# Editing a minibinder against a blue-light sensor

The binder covers a mixed surface: the side of a helix, neighbouring strands with hydrophobic side chains, and loops bearing acidic residues. This surface belongs to a Pseudomonadota protein of the family called sensors of blue-light using FAD, and the sequence may represent just one domain.

Target: MGNNLLECFLYQSKLAPGVDATCVAQIVKTARAFNEKAQITGILVFDGEVFCQYIEGPSYQVQNLITLLTRDPRHVNFTPLLQLHRQPYRRFSKWTMAYHLVDDAEVLEGIGSGPGEFALEKLQQLIPQLDTD

Starting binder: EEEEEAEEQAELDAITAQVKLIQLRRKLPKGSTMTVTRHPLRRDGRPFSRFDVTINGRPYVMEADAGEITFEPAQ

Predicted complex (target, then binder):
Amino acid sequence: MGNNLLECFLYQSKLAPGVDATCVAQIVKTARAFNEKAQITGILVFDGEVFCQYIEGPSYQVQNLITLLTRDPRHVNFTPLLQLHRQPYRRFSKWTMAYHLVDDAEVLEGIGSGPGEFALEKLQQLIPQLDTD
Amino acid sequence: EEEEEAEEQAELDAITAQVKLIQLRRKLPKGSTMTVTRHPLRRDGRPFSRFDVTINGRPYVMEADAGEITFEPAQ
Repeated sequence: MGNNLLECFLYQSKLAPGVDATCVAQIVKTARAFNEKAQITGILVFDGEVFCQYIEGPSYQVQNLITLLTRDPRHVNFTPLLQLHRQPYRRFSKWTMAYHLVDDAEVLEGIGSGPGEFALEKLQQLIPQLDTD
Repeated sequence: EEEEEAEEQAELDAITAQVKLIQLRRKLPKGSTMTVTRHPLRRDGRPFSRFDVTINGRPYVMEADAGEITFEPAQ
């Protein structure tokens, strides 16, 4: 049965007031452990203030993770940007969660106000950088 | 077990340092330059990270080791 169709979800959020760098590191580590067990792949981008995350995986696992993300008090302004159903292949198949700290704020500039497909395209452009780290 | 905990702490330390550097970059005046090079190293068999940082041409060193992060001008 080759029907391993995937749910895909992209969102943006902002680091909550009072959450420090150590808490951000714990968020990244916890997310990797969860994604590995849930067969979720994707990427988390953080520019010092704004998170932008794309996840892909089994539908019920992706829905479960979305629920956990919306309840997490360590970020605010949770903004869904794109949700795709029944996708035939993974876009970030090599990473249970690639993580990329952006040292250029322009990478995430405008992502939250534009089409979700544009935001996803920008995240996919980061893939070559992930392979060299 | 103790080696596994040291590797976990080193990973947390490195991410914490990288977040601090990104947040520092956002506070720099527009037009500032900042470059960062990470060196994963070991001290007494325990992993840690050193970051060579240049801000507007001036060198700094950040070390992320055993839960502690230091940031000093390079000598």

All structures and binding effects described here are computed, and none has been measured.

The 75-residue binder meets the target through its first helix. Each variant is compared with the reference, the best design so far, beginning with the starting binder. Target residues are always marked as such; all others are the binder's.

## Variant 1: E8Q and K20I

E8 rests against target K29, and K20 against target A21. What happens when both lose their charge?

Result: The pair is predicted to be neutral, and the reference stays. Q8 has no steady partner, while I20 meets target T22. Gained and lost contacts may roughly cancel.

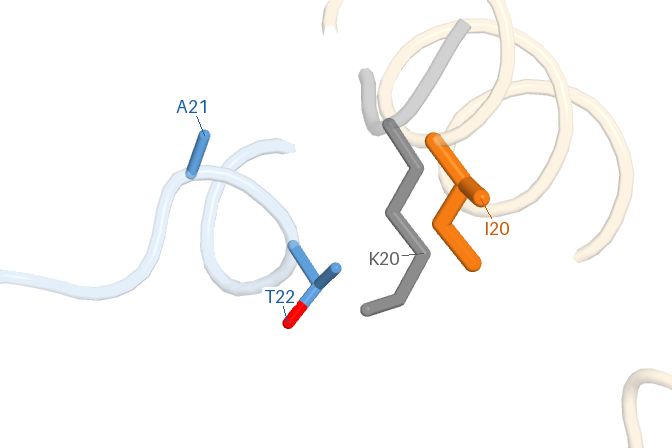
K20I beside target A21 and T22, with the old side chain gray, the new one orange and target residues blue. Each close-up shows one of several predicted models, with close polar atoms joined by dashes; some don't hold up in repeat predictions, and the text doesn't count them.

## Variant 2: I15K and R25V

I15 sits among target A25, V28 and Y99, and R25 hydrogen-bonds to the backbone of target D103. How do lysine and valine fare?

Result: The predicted loss is large, with no reliable binding pose. Burying lysine's charge in a hydrophobic patch is a plausible cause, though R25V may contribute.

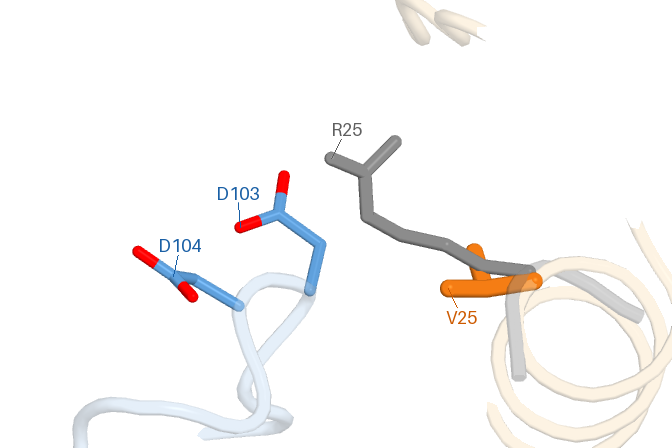
R25V near target D103 and D104, with the variant overlaid on the reference pose.

## Variant 3: T16V and K20L

T16 and K20 both touch target A21. What if both become hydrophobic?

Result: The modelled interaction gets stronger, and this becomes the reference. V16, L20 and V19 now gather around target T22, and R25 forms a salt bridge with target D103, although a few contacts elsewhere lapse. Nonpolar packing around the threonine's methyl group may help, but neither edit can be credited alone.

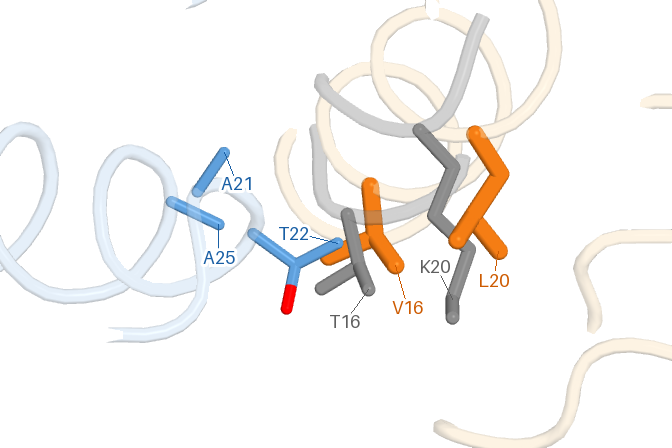
T16V and K20L with target A21, T22 and A25.

## Variant 4: R26A

In the new reference, R26 hydrogen-bonds to the backbone of target D47 and D103. What does shortening it to alanine do?

Result: The edit is predicted to be deleterious. A26 makes no lasting contact, probably because it lacks arginine's reach and side-chain hydrogen-bond donors.

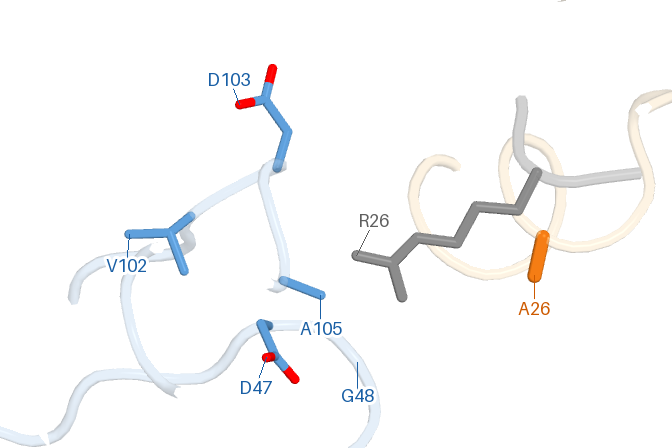
R26A with target D47, G48, V102, D103 and A105.

## Variant 5: V16N and R26Y

V16 leans on target T22, while R26 bonds to the target's loop backbone. How do asparagine and tyrosine compare?

Result: The modelled interaction gets much weaker, and the binder cannot be placed confidently. Asparagine may be too polar, or tyrosine unable to reproduce arginine's bonds.

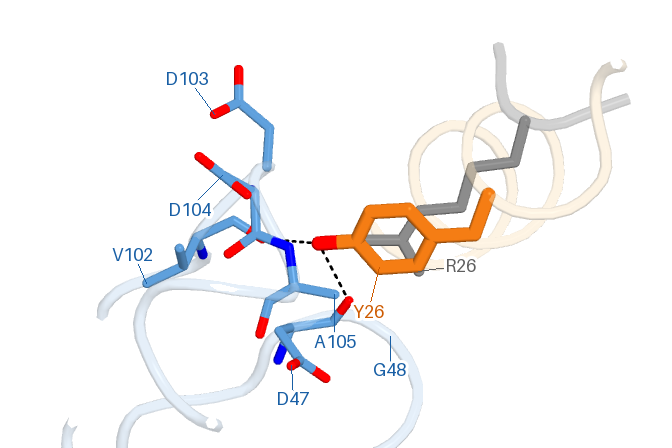
R26Y with target D47, G48, V102, D103, D104 and A105.

## Variant 6: I15M and N56D

I15 contacts target A25, V28 and Y99, whereas loop residue N56 has no steady target partner. What follows from methionine and aspartate?

Result: Predicted binding is essentially unchanged, so neither edit is kept. M15 touches the same residues, suggesting that a flexible hydrophobic chain of similar size also fits.

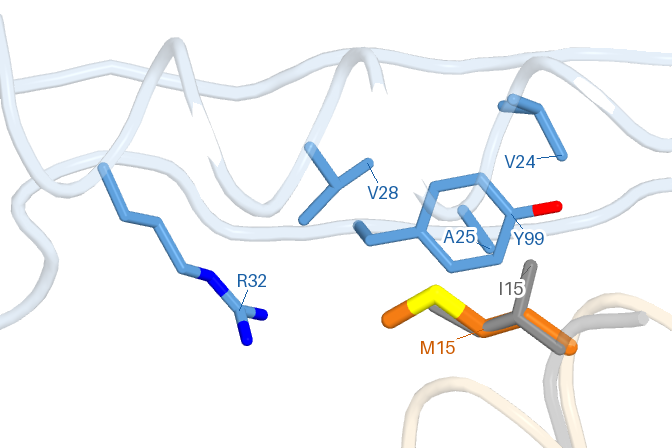
I15M with target V24, A25, V28, R32 and Y99.

## Variant 7: Q18I and V19W

Q18 grazes target L101, and V19 nestles among target A21, T22, F46 and L101. What does more hydrophobic surface bring?

Result: It brings a large predicted loss and no dependable pose. Tryptophan probably overfills valine's space, although Q18I is not tested separately.

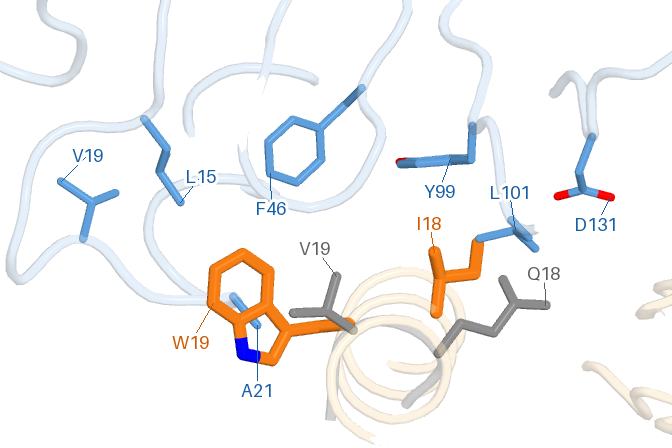
V19W and Q18I with the target's L15, V19, A21, F46, Y99, L101 and D131.

## Variant 8: L12R

L12 lies against target A25 and K29. How does arginine do here?

Result: It is predicted to be strongly deleterious, leaving the pose uncertain. The likely costs are lost nonpolar packing and a positive charge beside target K29.

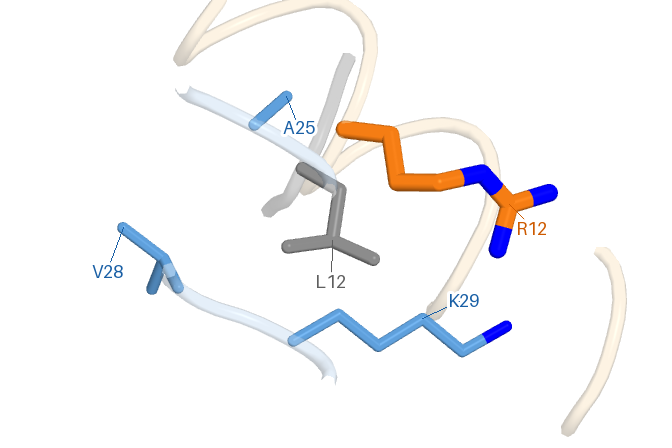
L12R with target A25, V28 and K29.

## Variant 9: E11P and L20D

E11 forms a salt bridge with target R32, and L20 covers target T22. What do proline and aspartate change?

Result: A large predicted loss follows, with no convincing pose. Proline cannot form the bridge and may distort the helix, while aspartate is costly to shield from water. Either could be responsible.

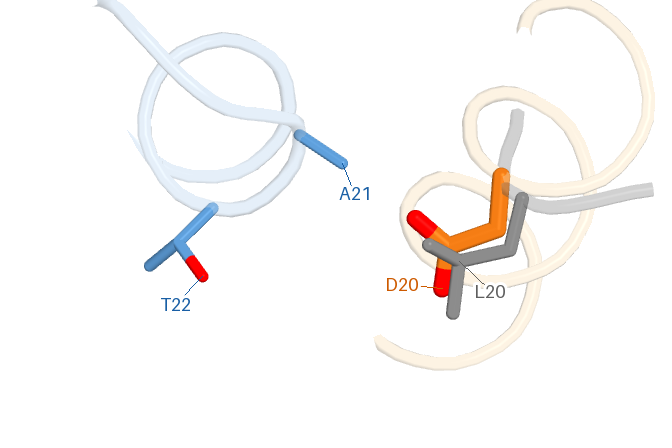
L20D with target A21 and T22.

## Variant 10: L12P

What if proline replaces L12, which touches target A25 and K29?

Result: The modelled interaction gets weaker. P12 keeps only target K29, and E11 loses its bridge to target R32, although Q9 gains a hydrogen bond to the backbone of target Y99. Local distortion of the helix could explain this.

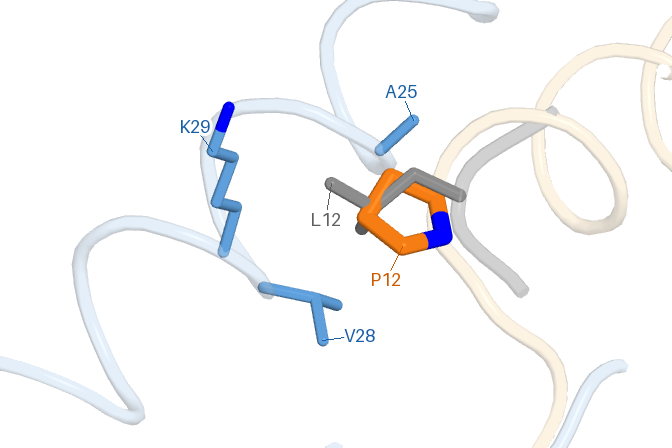
L12P with target A25, V28 and K29.

## Variant 11: L20A and R25L

L20 contacts target T22, and R25 pairs with target D103. How do alanine and leucine perform?

Result: Together they give a predicted loss, and the pose shifts. A20 only brushes target A21, while L25 lies against target L101, V102 and D103. These contacts apparently fail to offset losing the salt bridge and the packing on target T22 and Y99.

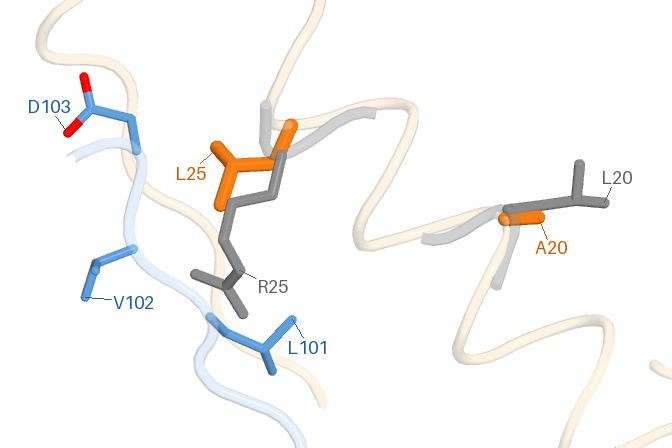
R25L and L20A with target L101, V102 and D103, the old binder overlaid on the new pose.

## Variant 12: I22L

I22 rests on target L101 and D103. Does moving its side-chain branch matter?

Result: The edit is predicted to be beneficial and joins the reference. L22 has the same partners, so the contacts do not explain the gain. Leucine's greater preference for helices may contribute.

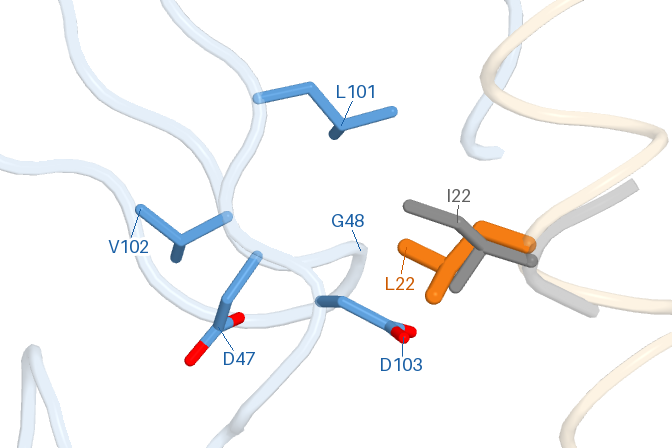
I22L with target D47, G48, L101, V102 and D103.

## Variant 13: I15W and R26N

I15 faces target A25, V28 and Y99, and R26 here bonds to the backbone of target D47. What comes of enlarging one and shortening the other?

Result: The modelled interaction gets far weaker, and no trustworthy pose emerges. Tryptophan may crowd the patch, and asparagine may fall short of the loop.

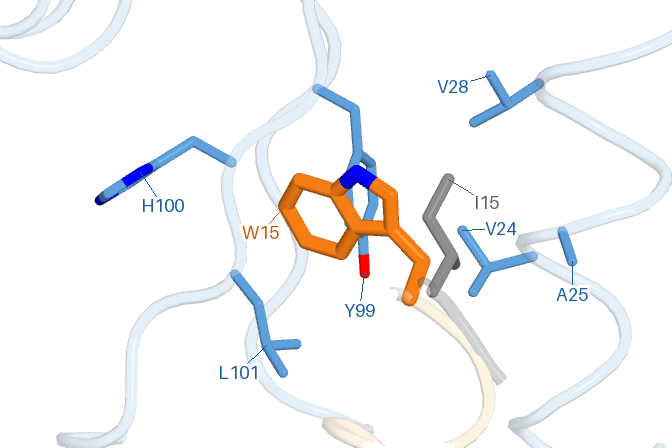
I15W with target V24, A25, V28, Y99, H100 and L101, the variant overlaid on the reference pose.

## Variant 14: L12F

L12 now touches target V28 and K29. How does an aromatic ring compare?

Result: There is a predicted loss, even though F12 spreads across target T22, A25, Q26 and K29, and Q18 gains contact with target L101. The ring misses target V28, suggesting that fit matters more than breadth of contact.

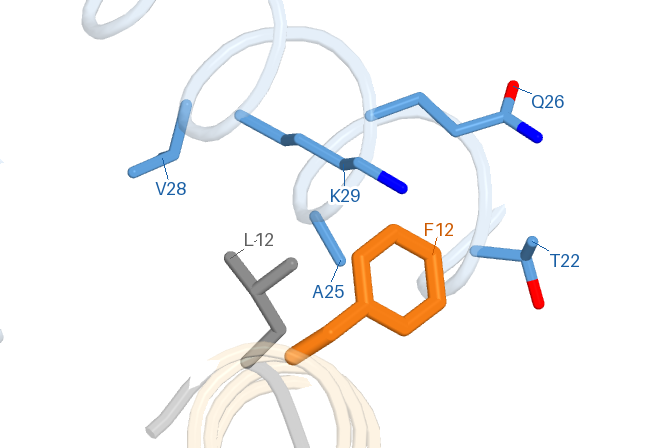
L12F with target T22, A25, Q26, V28 and K29.

## Variant 15: L20H and R25Y

L20 lies on target T22, and R25 bridges to target D103. What if both carry rings?

Result: The pair is predicted to be deleterious. H20 still meets target T22, but Y25 finds no stable partner. The missing salt bridge, histidine's polarity or both may account for it.

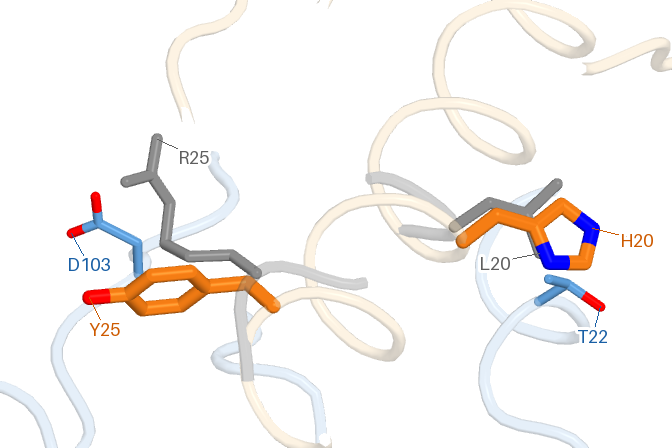
L20H and R25Y with target T22 and D103.

## Variant 16: E1S and A66G

E1 and A66 lie in loops, without steady target contacts. Does editing them have an effect?

Result: A predicted gain makes this the new reference. Neither S1 nor G66 engages the target, so the contacts offer no explanation.

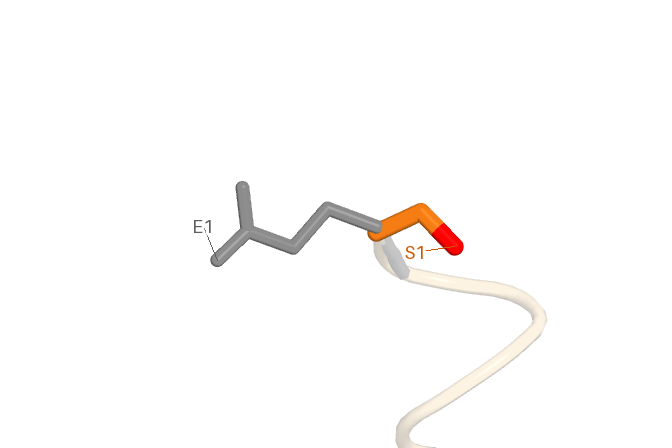
E1S, with no target residue near enough to draw.

## Variant 17: G66A

G66 has no regular target partner. What does restoring alanine do?

Result: The reversal is predicted to be neutral, and the reference keeps G66. A66 likewise makes no steady contact. This points to E1S as the likelier source of the preceding gain.

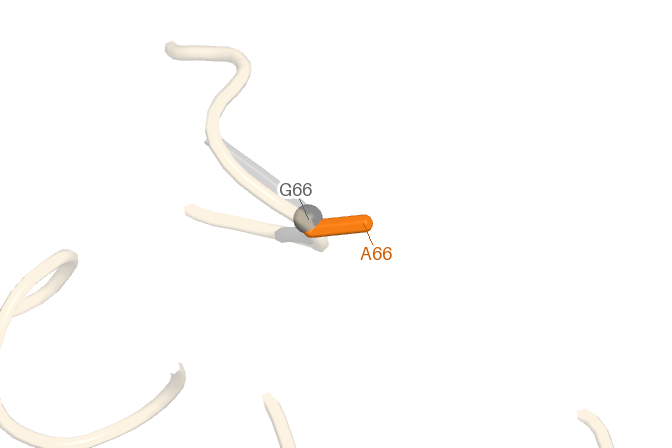
G66A, with no target residue within drawing range.

## Variant 18: L22I

L22 contacts target L101 and D103. What happens when isoleucine returns?

Result: The modelled interaction gets weaker, despite unchanged partners. This agrees with variant 12 and suggests a preference rooted in shape or helix stability.

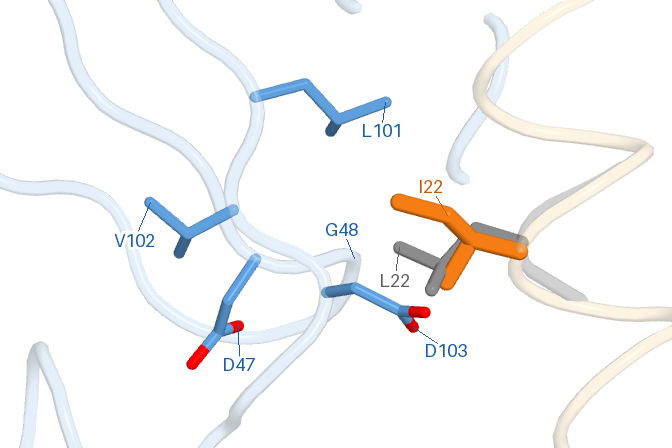
L22I with target D47, G48, L101, V102 and D103.

## Variant 19: R25K

R25 forms a salt bridge with target D103. How does lysine compare?

Result: Predicted binding holds level, and R25 stays. K25 keeps the bridge and also rests against target D103, suggesting that positive charge is the useful feature.

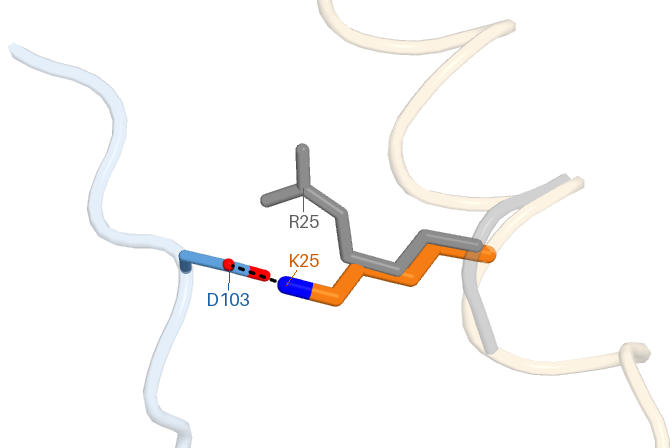
R25K with target D103.

## The final design

The best design is variant 16, which carries E1S, T16V, K20L, I22L and A66G. It shows a large predicted gain over the start, with a confidently modelled interface.

Final binder: SEEEEAEEQAELDAIVAQVLLLQLRRKLPKGSTMTVTRHPLRRDGRPFSRFDVTINGRPYVMEADGGEITFEPAQ

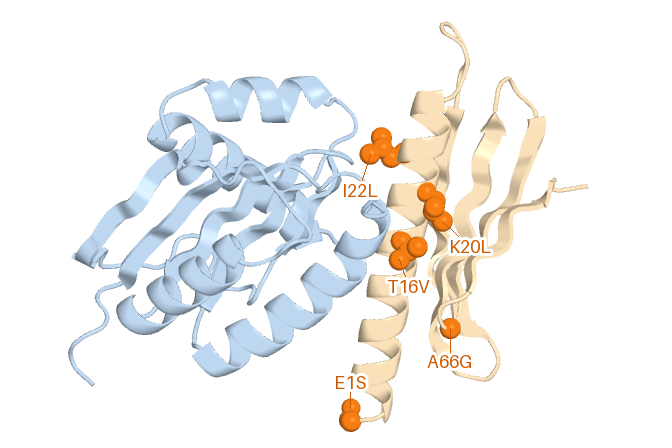
The whole final complex, with the target pale blue, the binder pale orange and side chains that differ from the start as orange spheres.

## What this target wants from a binder

The predictions favor a helix with a stripe of moderately sized aliphatic side chains. L12 meets target V28 and K29, isoleucine or methionine at 15 covers target A25, V28 and Y99, and V19 reaches target F46 and L101. V16 and L20, favored as a pair, flank target T22. At binder position 22, leucine is preferred to isoleucine.

Charged residues border this stripe in the model. E11 pairs with target R32, arginine or lysine at 25 pairs with target D103, and R26 bonds to the backbone of target D47 and D103.

The predictions argue against arginine, proline or phenylalanine at 12, and against alanine at 26. Less certainly, since the edits come in pairs, they disfavor tryptophan at 15 or 19, lysine at 15, asparagine at 16, aspartate at 20, and removing the positive charge at 25.